# Fitting a nanobody to an acidic, greasy and basic patch on an enzyme

The surface considered here is a mixed one. A helix offers nonpolar side chains with acidic ones among them, a neighboring strand and loop carry both positive and negative charges, and a second helix adds a lysine, an alanine and a tyrosine. A binder covering it must satisfy grease and charge side by side.

The target is bacterial pyridoxine/pyridoxamine 5'-phosphate oxidase, an enzyme that makes the active form of vitamin B6. The binder is a nanobody, a single antibody domain that reaches its target mainly through three loops, CDR1, CDR2 and CDR3. Structures and outcomes alike were computed, never measured in a laboratory.

Target sequence: MSDRTPADRLAAERTDYGTGSLADEAANDPLALFDAWMAEAFERRESHGDLAEPTAVVLSTIAVGTNGGAADGADGGGDRAIRPRSRTVLLKGRDERGFVLYTNLDSDKGREVDANPSASLLLPWYPLQRQVRIEGLVEPVDPAKADAYFASRPRGSQISAWASRQSRPVDSRAALEAQYTAAQERFEGADVPRPPFWGGLRLVPDRIEFWQGRQNRLHDRIVVTRVGVDEQHDAAWEQHRLQP

Starting nanobody sequence: QVQLVESGGGLVQTGGSLRLSCAASGRTDSTYATGWFRQAPGKEREFVSSIRRSSGGTFYANSVKGRFTISRDNAKNTVYLQMNSLKAEDTAVYYCAAIDTLFGFPFQIDAYEYWGQGTQVTVSS

In silico complex, binder last:
């Protein structure tokens, strides 16, 4: 009985989720709850070091077939199909409307949200046995705010934004470094302006799920769904507990 | 371009109350949030509370939750911190600060661009 095979041990593996809980009304102010959970993720990094990137988020987008990539045909197979795409990005903050990131708008993610603004964010705070899922529509951030944020970045990062054609192939590491050097020379002695293809994207949420691991797989799942706006033009939310 | 001036600090006994004010001037319509931070002698400046300009949404450090209340008067461009049930560990210089850019979160000191000069709060036994 105690001499289980390695496969049996893997099948029996479980994590004891004994830390944290969500009350039935925990997400009365879901953006405030998000801020509180983000603060706890940063505190976890400070105290344990096992949550290295609290702002790392999986951005999922919708790809639709491209006019240039698919032949006109009756077969709507792979190239014409709607498909999900995902990648890790860094969440840069939030305002009262939603969750903000800055990116190359000509990248795969930028073109995908331009074509179909439906997207989701997933924050996998594994060391805290937490997850946040955010769904909604992406909109551009005001250009003036994008300019201010770009100007605050280190000069090297500003140059990289001009040098890289994100998501496009390049022949070698050396070729990429040459592109960086050329961008450095282009702006030598001057401030680096924000590239027109670099900007901010805001996901305006219509559904947020807070997930907290608990013992016996009775995990807390609290979902809020946008039902309108309040008198201050802020989102109004309906809250539900979901079964695990 | 935003100037912040704190007032209302002073000496108070344990269990007492104080109300701090943060008067803002200049380009106050560009800020997203106003926050309070505090620095005890020999310690780093720490987050206390914040309030968002448009929604009025509030956030509190765990150490002050339930005892402190942040509020605003937009007509006066003033943010208040009502501090009740004060403890000796609340003794510090209290700073008002404001966020203008969409970078960081309201509990992060590095997100705040504009700072007041501070007001002393001393809690004695």
């Amino acid at each position: 009985m105690s001499d289980r095979t390695p496969a049996d041990r893997l099948a029996a593996e479980r994590t004891d989720y004994g830390t944290g809980s969500l009350a039935d009304e925990a997400a009365n102010d879901p953006l405030a709850l998000f801020d509180a959970w983000m603060a706890e993720a940063f505190e976890r990094r400070e105290s344990h070091g096992d949550l290295a990137e609290p702002t790392a988020v999986v951005l999922s987008t919708i790809a639709v077939g491209t006019n240039g990539g698919a032949a006109d045909g009756a077969d709507g197979g792979g190239d014409r199909a709607i498909r999900p795409r995902s990648r890790t990005v860094l969440l840069k903050g939030r305002d009262e409307r939603g969750f903000v990131l800055y990116t190359n708008l000509d990248s795969d993610k930028g073109r995908e949200v331009d074509a179909n603004p439906s997207a989701s964010l997933l924050l996998p705070w594994y060391p805290l046995q937490r997850q946040v899922r955010i769904e909604g529509l992406v909109e551009p951030v005001d250009p003036a705010k994008a300019d201010a944020y770009f100007a605050s970045r280190p000069r090297g990062s500003q140059i990289s934004a001009w040098a890289s054609r994100q998501s496009r192939p390049v022949d070698s590491r050396a070729a990429l470094e040459a592109q960086y050097t050329a961008a450095q020379e282009r702006f030598e002695g001057a401030d680096v302006p924000r590239p027109p293809f670099w900007g901010g994207l805001r996901l305006v949420p219509d559904r947020i799920e807070f997930w907290q691991g608990r013992q016996n797989r009775l995990h807390d799942r609290i979902v809020v769904t946008r039902v309108g706006v309040d008198e201050q033009h802020d989102a109004a939310w309906e809250q539900h507990r979901l079964q695990p | 371009q935003v100037q912040l001036v704190e007032s209302g600090g002073g000496l108070v006994q344990t269990g007492g109350s104080l109300r701090l004010s943060c008067a803002a001037s200049g380009r106050t319509d560009s800020t997203y949030a106003t926050g309070w931070f505090r620095q005890a002698p020999g310690k780093e400046r720490e987050f206390v509370s914040s309030i968002r300009r448009s929604s009025g949404g509030t956030f509190y450090a765990n150490s002050v939750k339930g005892r402190f209340t942040i509020s605003r008067d937009n007509a006066k461009n003033t943010v208040y911190l009502q501090m009740n049930s004060l403890k000796a560990e609340d003794t510090a210089v209290y700073y008002c600060a404001a966020i203008d850019t969409l970078f960081g979160f309201p509990f992060q000191i590095d997100a705040y661009e504009y700072w007041g000069q501070g007001t002393q709060v001393t809690v004695s036994s």

Residues are numbered sequentially along each chain. On the target, Phe34, Asp35, Met38, Ala39 and Phe42 lie on the first helix, Lys92, Gly93, Arg94 and Asp95 on the strand, Glu96 in the loop after it, and Lys145, Ala148 and Tyr149 on the second helix. Each mutation below was made in the parent, meaning the best design so far.

## Alanine in place of Thr101

This mutation replaced a small polar residue in the binder's CDR3 with a smaller nonpolar one. Against the target, the Ala101 mutant was predicted to perform better than the parent, and it became the new parent.

The starting nanobody had not been placed on the target with any confidence, so there were no reliable old contacts for Thr101. In the mutant, Ala101 itself made no lasting contact with the target. The contacts therefore do not explain the gain.

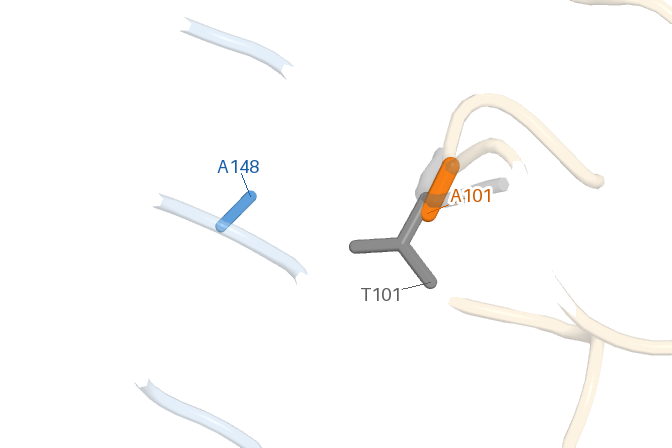
Alanine in place of the binder's Thr101, with the old side chain in gray, the new one in orange and the target's Ala148 in blue. Dashes in these pictures mark polar contacts in a single prediction; a bond that most other predictions lack is treated as absent in the text.

## Leucine in place of Phe103

This CDR3 mutation exchanged an aromatic side chain for a smaller, still nonpolar one. With it, the complex was predicted to form about as readily as the parent's, and the parent was kept.

Phe103 had rested against the target's Lys92 and Tyr149. Leu103 kept Tyr149 but not Lys92, and a hydrogen bond from the backbone of the binder's Leu102 to the target's Tyr102 also disappeared. The retained nonpolar contact with Tyr149 may have been enough to offset these losses.

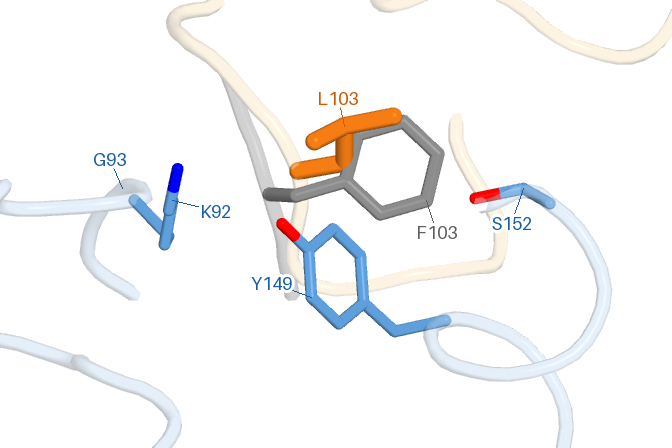
Leucine in place of the binder's Phe103, shown with the target's Lys92, Gly93, Tyr149 and Ser152.

## Histidine in place of Ser54

Here a small hydroxyl-bearing side chain in CDR2 gave way to a larger aromatic ring. The His54 mutant was predicted to engage the target about as strongly as the parent did, so the parent again stayed as it was.

Ser54 had formed a hydrogen bond to the target's Asp234. His54 gave that up and lay against Glu96 instead. One modest polar contact was probably exchanged for another contact of similar worth.

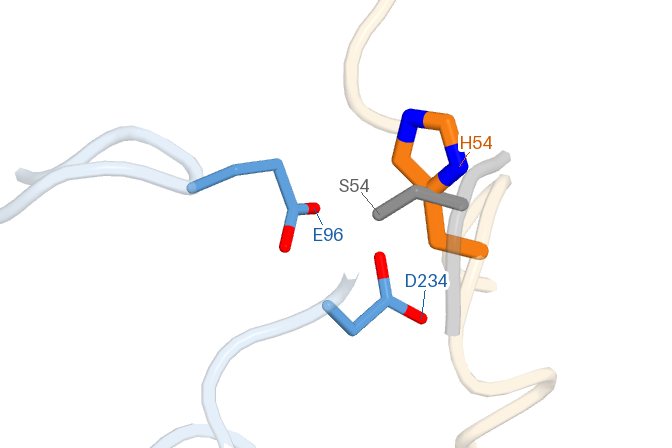
Histidine in place of the binder's Ser54, shown with the target's Glu96 and Asp234.

## Glutamate in place of Tyr32

This mutation put a negative charge in CDR1 where there had been a large aromatic residue. The predicted affinity of the Glu32 mutant exceeded that of the parent, and the mutant was carried forward.

Tyr32 had hydrogen-bonded to the target's Asp35 and Arg94 and packed against Arg94 and Glu96. Glu32 formed a salt bridge with Lys145, although it also sat near Glu96, a like charge. The whole binder shifted: its Phe59 now touched Asp35, while its Asp100 lost a salt bridge with Lys145. The opposite charges of Glu32 and Lys145 plausibly helped, but the shift prevents a clean assignment of the gain to that pair.

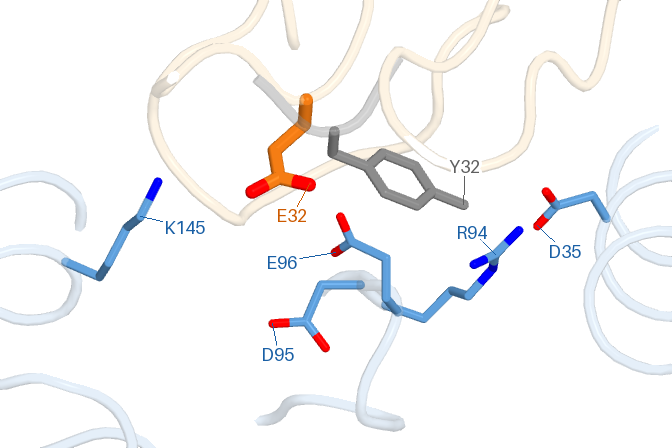
Glutamate in place of the binder's Tyr32, shown with the target's Asp35, Arg94, Asp95, Glu96 and Lys145.

## Lysine in place of Glu32

The same CDR1 position was then switched from negative to positive. The complex with Lys32 was predicted to bind far less tightly than the parent's, and the mutation was dropped.

In the parent, Glu32 paired with the target's Lys145 while standing near Glu96. The mutant could not be placed with confidence, so no new contacts can be read from it. Reversing the charge would have removed the partner of Lys145 and set two positive charges against each other, a likely cause of the loss. The nearby Glu96 might have welcomed a lysine, but evidently did not make up for it in the prediction.

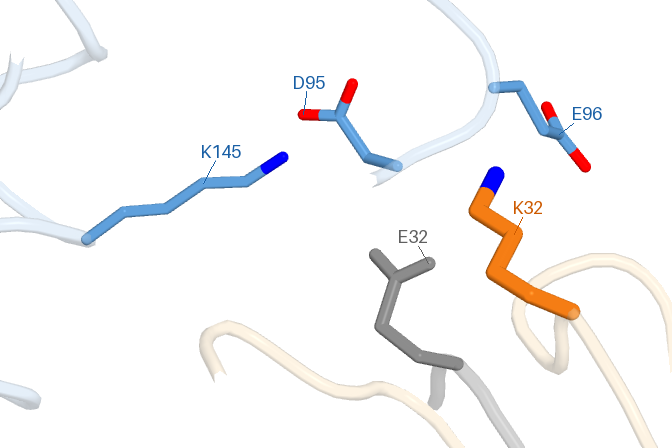
Lysine in place of the binder's Glu32, shown with the target's Asp95, Glu96 and Lys145.

## Glycine in place of Arg52

This mutation removed a long, positively charged side chain from CDR2. The predicted interface of the Gly52 mutant was likely far worse than the parent's, and the parent was retained.

Arg52 had formed a salt bridge with the target's Asp35 and packed along Arg94, despite the like charge there. Gly52 only grazed Glu96. Other binder residues picked up contacts: Ser55 hydrogen-bonded to Glu96, Phe59 met Ala36 and Phe105 lay against Arg94. These did not rescue the prediction, which suggests that the lost charge pairing with Asp35 mattered more.

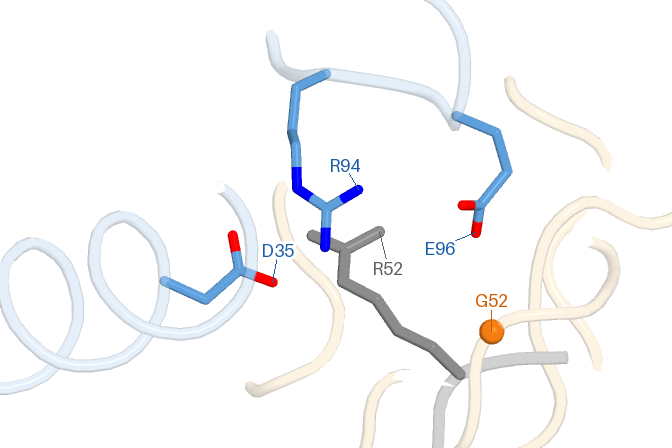
Glycine in place of the binder's Arg52, shown with the target's Asp35, Arg94 and Glu96.

## Tyrosine in place of Phe107

This CDR3 mutation kept the aromatic ring and added one hydroxyl group. Against the target, the Tyr107 mutant was predicted to perform far worse than the parent, which remained in place.

Phe107 had packed against Met38, Ala39 and Phe42, a nonpolar stretch of the target's first helix. With tyrosine, no confident placement emerged. The likeliest reason is that a polar hydroxyl is poorly suited to such greasy surroundings, even though the ring is unchanged.

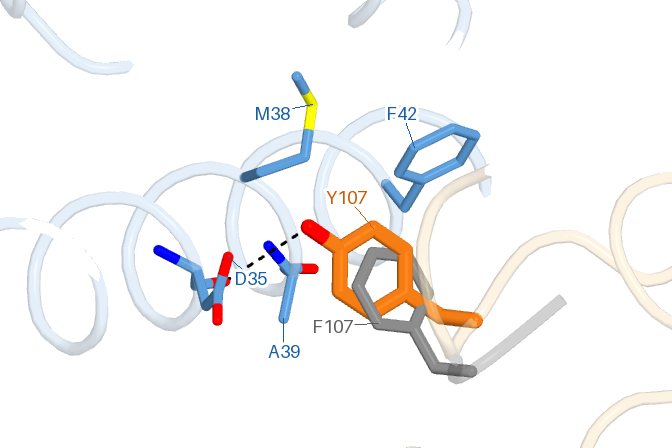
Tyrosine in place of the binder's Phe107, shown with the target's Asp35, Met38, Ala39 and Phe42.

## Threonine in place of Arg52

Position 52 was tested again, this time with a short, polar, uncharged side chain. With Thr52, the complex was predicted to form far less readily than the parent's, and the mutation was not kept.

The arginine's salt bridge with the target's Asp35 and its packing on Arg94 were both gone, leaving only a light touch on Asp35. Threonine is polar but has no charge to pair with the aspartate, and this probably cost the mutant dearly.

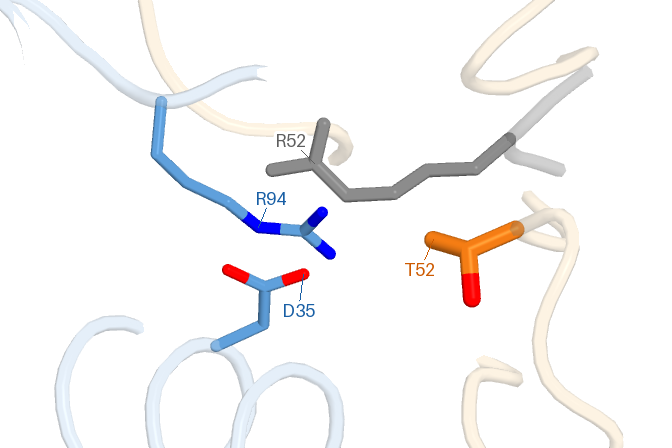
Threonine in place of the binder's Arg52, shown with the target's Asp35 and Arg94.

## Leucine in place of Arg52

A larger, nonpolar side chain was tried next at the same CDR2 position. The Leu52 mutant was predicted to engage the target far less strongly than the parent did, and the parent did not change.

No confident placement was found, so the contacts of Leu52 are unknown. Leucine has more bulk than glycine or threonine but, like them, cannot supply the positive charge that had faced Asp35. That shared lack is the simplest inference for all three losses.

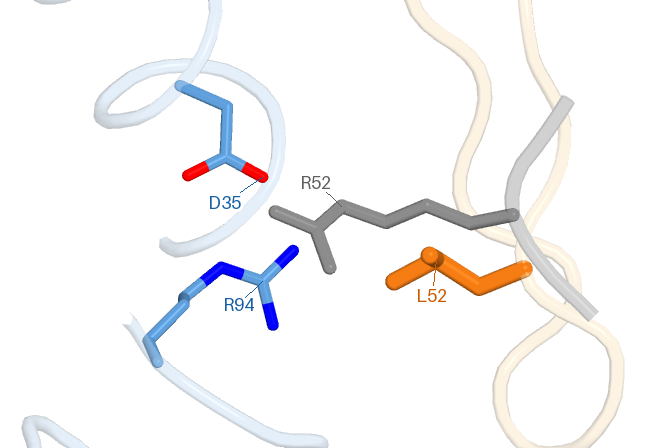
Leucine in place of the binder's Arg52, shown with the target's Asp35 and Arg94.

## Leucine in place of Phe59

This mutation swapped an aromatic side chain at the edge of CDR2 for a smaller nonpolar one. The predicted affinity of the Leu59 mutant exceeded that of the parent, and it became the new parent.

Phe59 had lain against the charged Asp35 of the target. Leu59 rested on Ala36 instead. A compact nonpolar side chain against a small nonpolar neighbor may be the better match, compared with an aromatic ring against an acid.

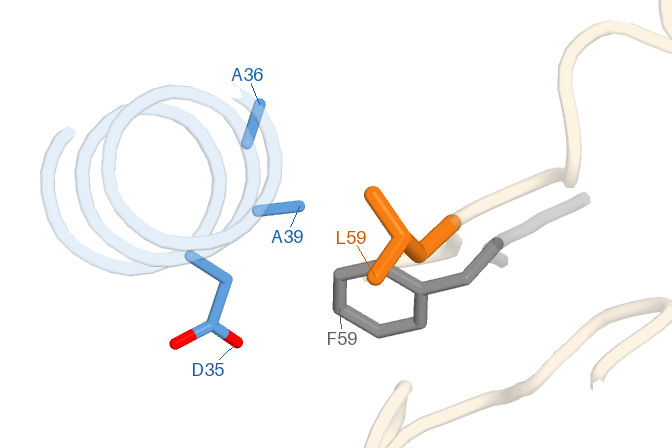
Leucine in place of the binder's Phe59, shown with the target's Asp35, Ala36 and Ala39.

## Glycine in place of Pro106

Here the CDR3 proline was replaced by the smallest residue. The complex with Gly106 was predicted to bind far less tightly than the parent's, so the mutation was set aside.

Pro106 had made only slight contact with the target's Asp35, and Gly106 made no lasting contact. The binder's Arg52 also lost a hydrogen bond to the backbone of Arg94. These changes look too small to account fully for so large a predicted drop.

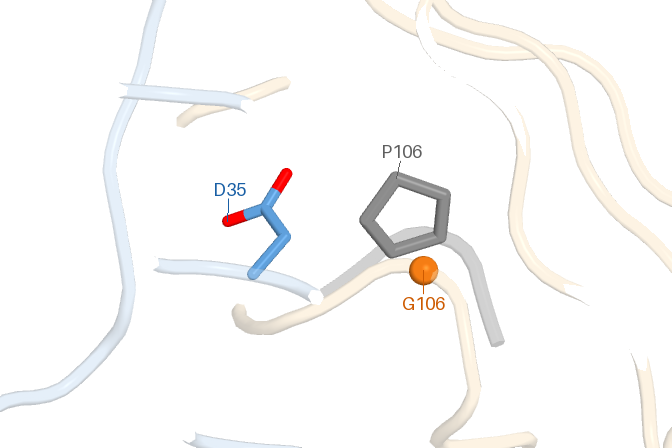
Glycine in place of the binder's Pro106, shown with the target's Asp35.

## Leucine in place of Phe103, in the parent carrying Glu32 and Leu59

The earlier CDR3 mutation was repeated in a changed setting. The predicted interface was likely equal in quality to the parent's, and the parent was again kept.

Phe103 now packed against the target's Tyr149 and Ser152, and Leu103 retained only Tyr149. As before, a nonpolar side chain of either shape seemed sufficient, with Tyr149 the contact common to both.

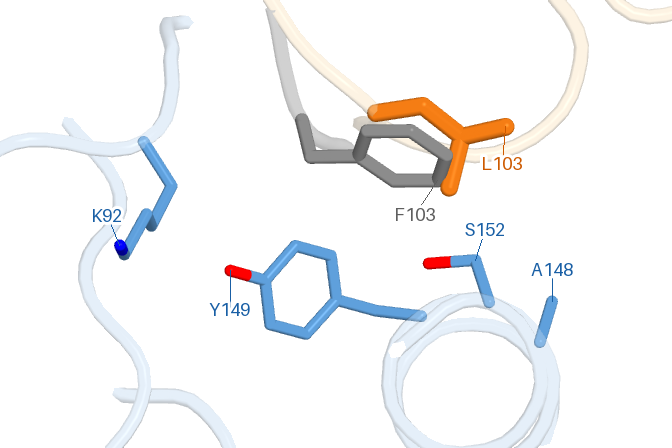
Leucine in place of the binder's Phe103 in the later parent, shown with the target's Lys92, Ala148, Tyr149 and Ser152.

## Lysine in place of Arg52

This mutation preserved the positive charge at position 52 but changed the group bearing it. Against the target, the Lys52 mutant was predicted to perform far worse than the parent, which stayed.

Arg52 had made a salt bridge with the target's Asp35, hydrogen-bonded to the backbone of Arg94 and packed on that residue. Lys52 kept none of these and was left near Arg94, a like charge. A backbone-to-backbone hydrogen bond between the binder's Gly104 and the target's Lys92 vanished too. Positive charge alone was apparently not enough; it had to reach Asp35.

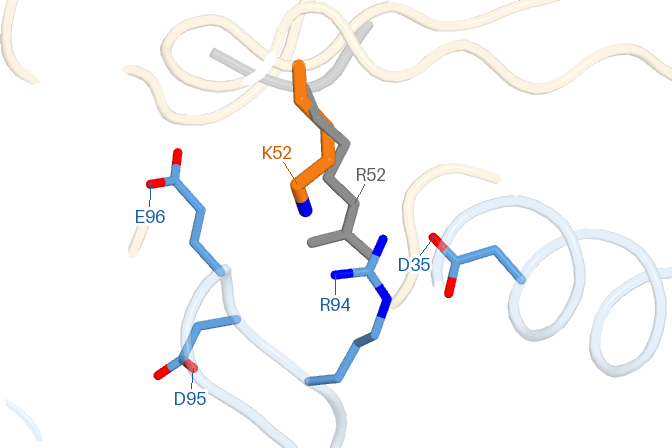
Lysine in place of the binder's Arg52, shown with the target's Asp35, Arg94, Asp95 and Glu96.

## Aspartate in place of Gly104

This mutation gave a CDR3 glycine an acidic side chain. With Asp104, the complex was predicted to form far less readily than the parent's, and the parent was unchanged.

Gly104 had met the target's Lys92 backbone to backbone. The mutant had no confident placement, so the fate of that hydrogen bond is unknown. The added bulk may not have fitted where the two backbones ran so close, whatever attraction the acid might have had for the lysine.

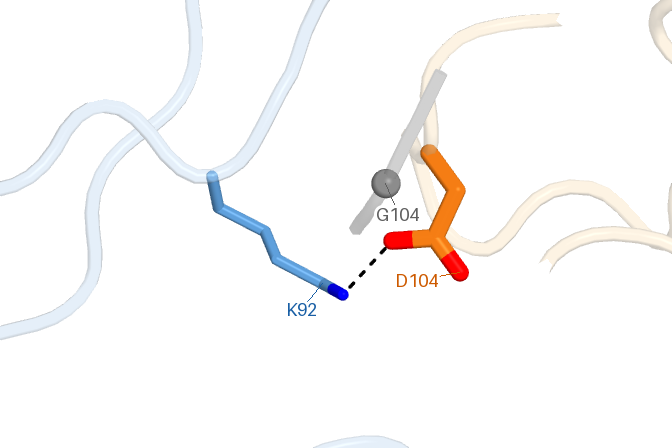
Aspartate in place of the binder's Gly104, shown with the target's Lys92.

## Phenylalanine in place of Ile99

This mutation placed a larger, aromatic side chain near the start of CDR3. The Phe99 mutant was predicted to engage the target more strongly than the parent did, and it was carried forward.

Neither Ile99 nor Phe99 held a lasting contact with the target. Elsewhere, the backbone of the binder's Ala101 gained a hydrogen bond to Lys145 and Leu102 packed on Ala148, while Glu32 came near the like-charged Glu96. Any benefit was therefore probably indirect, and the contacts do not show how it arose.

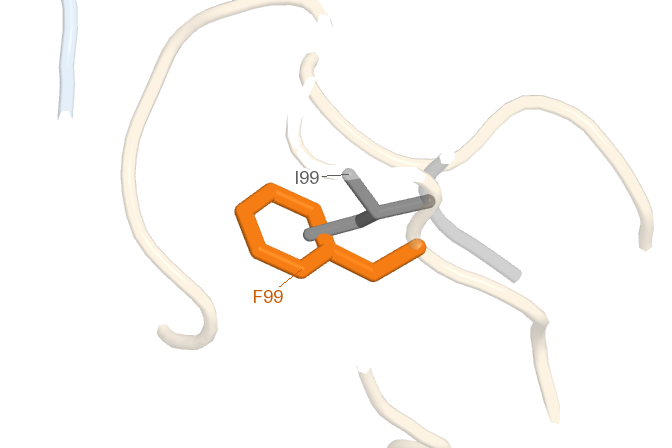
Phenylalanine in place of the binder's Ile99, where no target residue lies close enough to be drawn.

## Arginine in place of Gly57

This CDR2 mutation exchanged the smallest residue for a long, positively charged one. The predicted affinity of the Arg57 mutant trailed that of the parent, and the mutation was not adopted.

Gly57 had only brushed the target's Asp29 and Ala32. Arg57 packed on Asp29, Leu31 and Ala32 and formed salt bridges with Asp29 and Glu96, but it also came near Arg94. The binder's Arg52 gained a salt bridge with Glu96, while Ser54 lost its packing there. Repulsion from Arg94 may have contributed, yet the contacts gained do not readily explain a worse result.

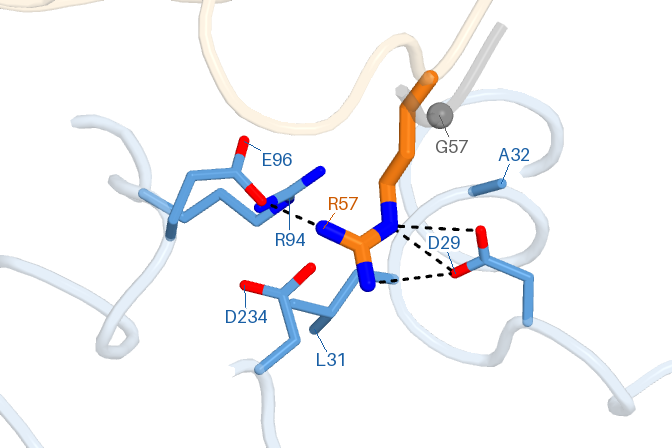
Arginine in place of the binder's Gly57, shown with the target's Asp29, Leu31, Ala32, Arg94, Glu96 and Asp234.

## The best design

The best design overall was the parent of that last mutant. It combined Glu32, Leu59, Phe99 and Ala101, and was predicted to be far better than the starting nanobody, with a confidently modeled interface.

Final nanobody sequence: QVQLVESGGGLVQTGGSLRLSCAASGRTDSTEATGWFRQAPGKEREFVSSIRRSSGGTLYANSVKGRFTISRDNAKNTVYLQMNSLKAEDTAVYYCAAFDALFGFPFQIDAYEYWGQGTQVTVSS

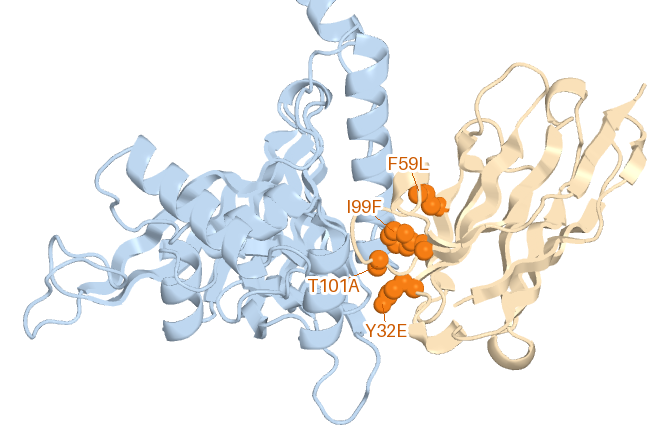
The whole final complex, with the target in pale blue, the binder in pale orange and the side chains that differ from the start as orange spheres.

## What this target wants from a binder

The predictions favored an arginine at position 52 above all. Its salt bridge with Asp35 persisted in the final model, and glycine, threonine, leucine and lysine were all far worse there. Position 107 favored phenylalanine against Met38, Ala39 and Phe42; tyrosine's extra hydroxyl was best avoided. Phe105 added nonpolar contact with Phe34 and Met38, though it was never varied.

Position 104 favored glycine, which kept its backbone bond with Lys92, and position 106 favored proline over glycine for reasons the contacts left unclear. Position 103 needed a nonpolar side chain against Tyr149, and phenylalanine and leucine served about equally. At position 59, leucine on Ala36 was preferred to phenylalanine.

Position 32 favored glutamate over tyrosine and, by a wide margin, over lysine. Its salt bridge with Lys145 was absent from the final model, however, where the backbone of Ala101 met that lysine instead, so the reason remains uncertain. Phe99 and Ala101 helped without direct side-chain contacts that could explain it. Position 54 tolerated serine or histidine, and position 57 was better left as glycine: extra charged contacts on this mixed surface did not guarantee a better prediction.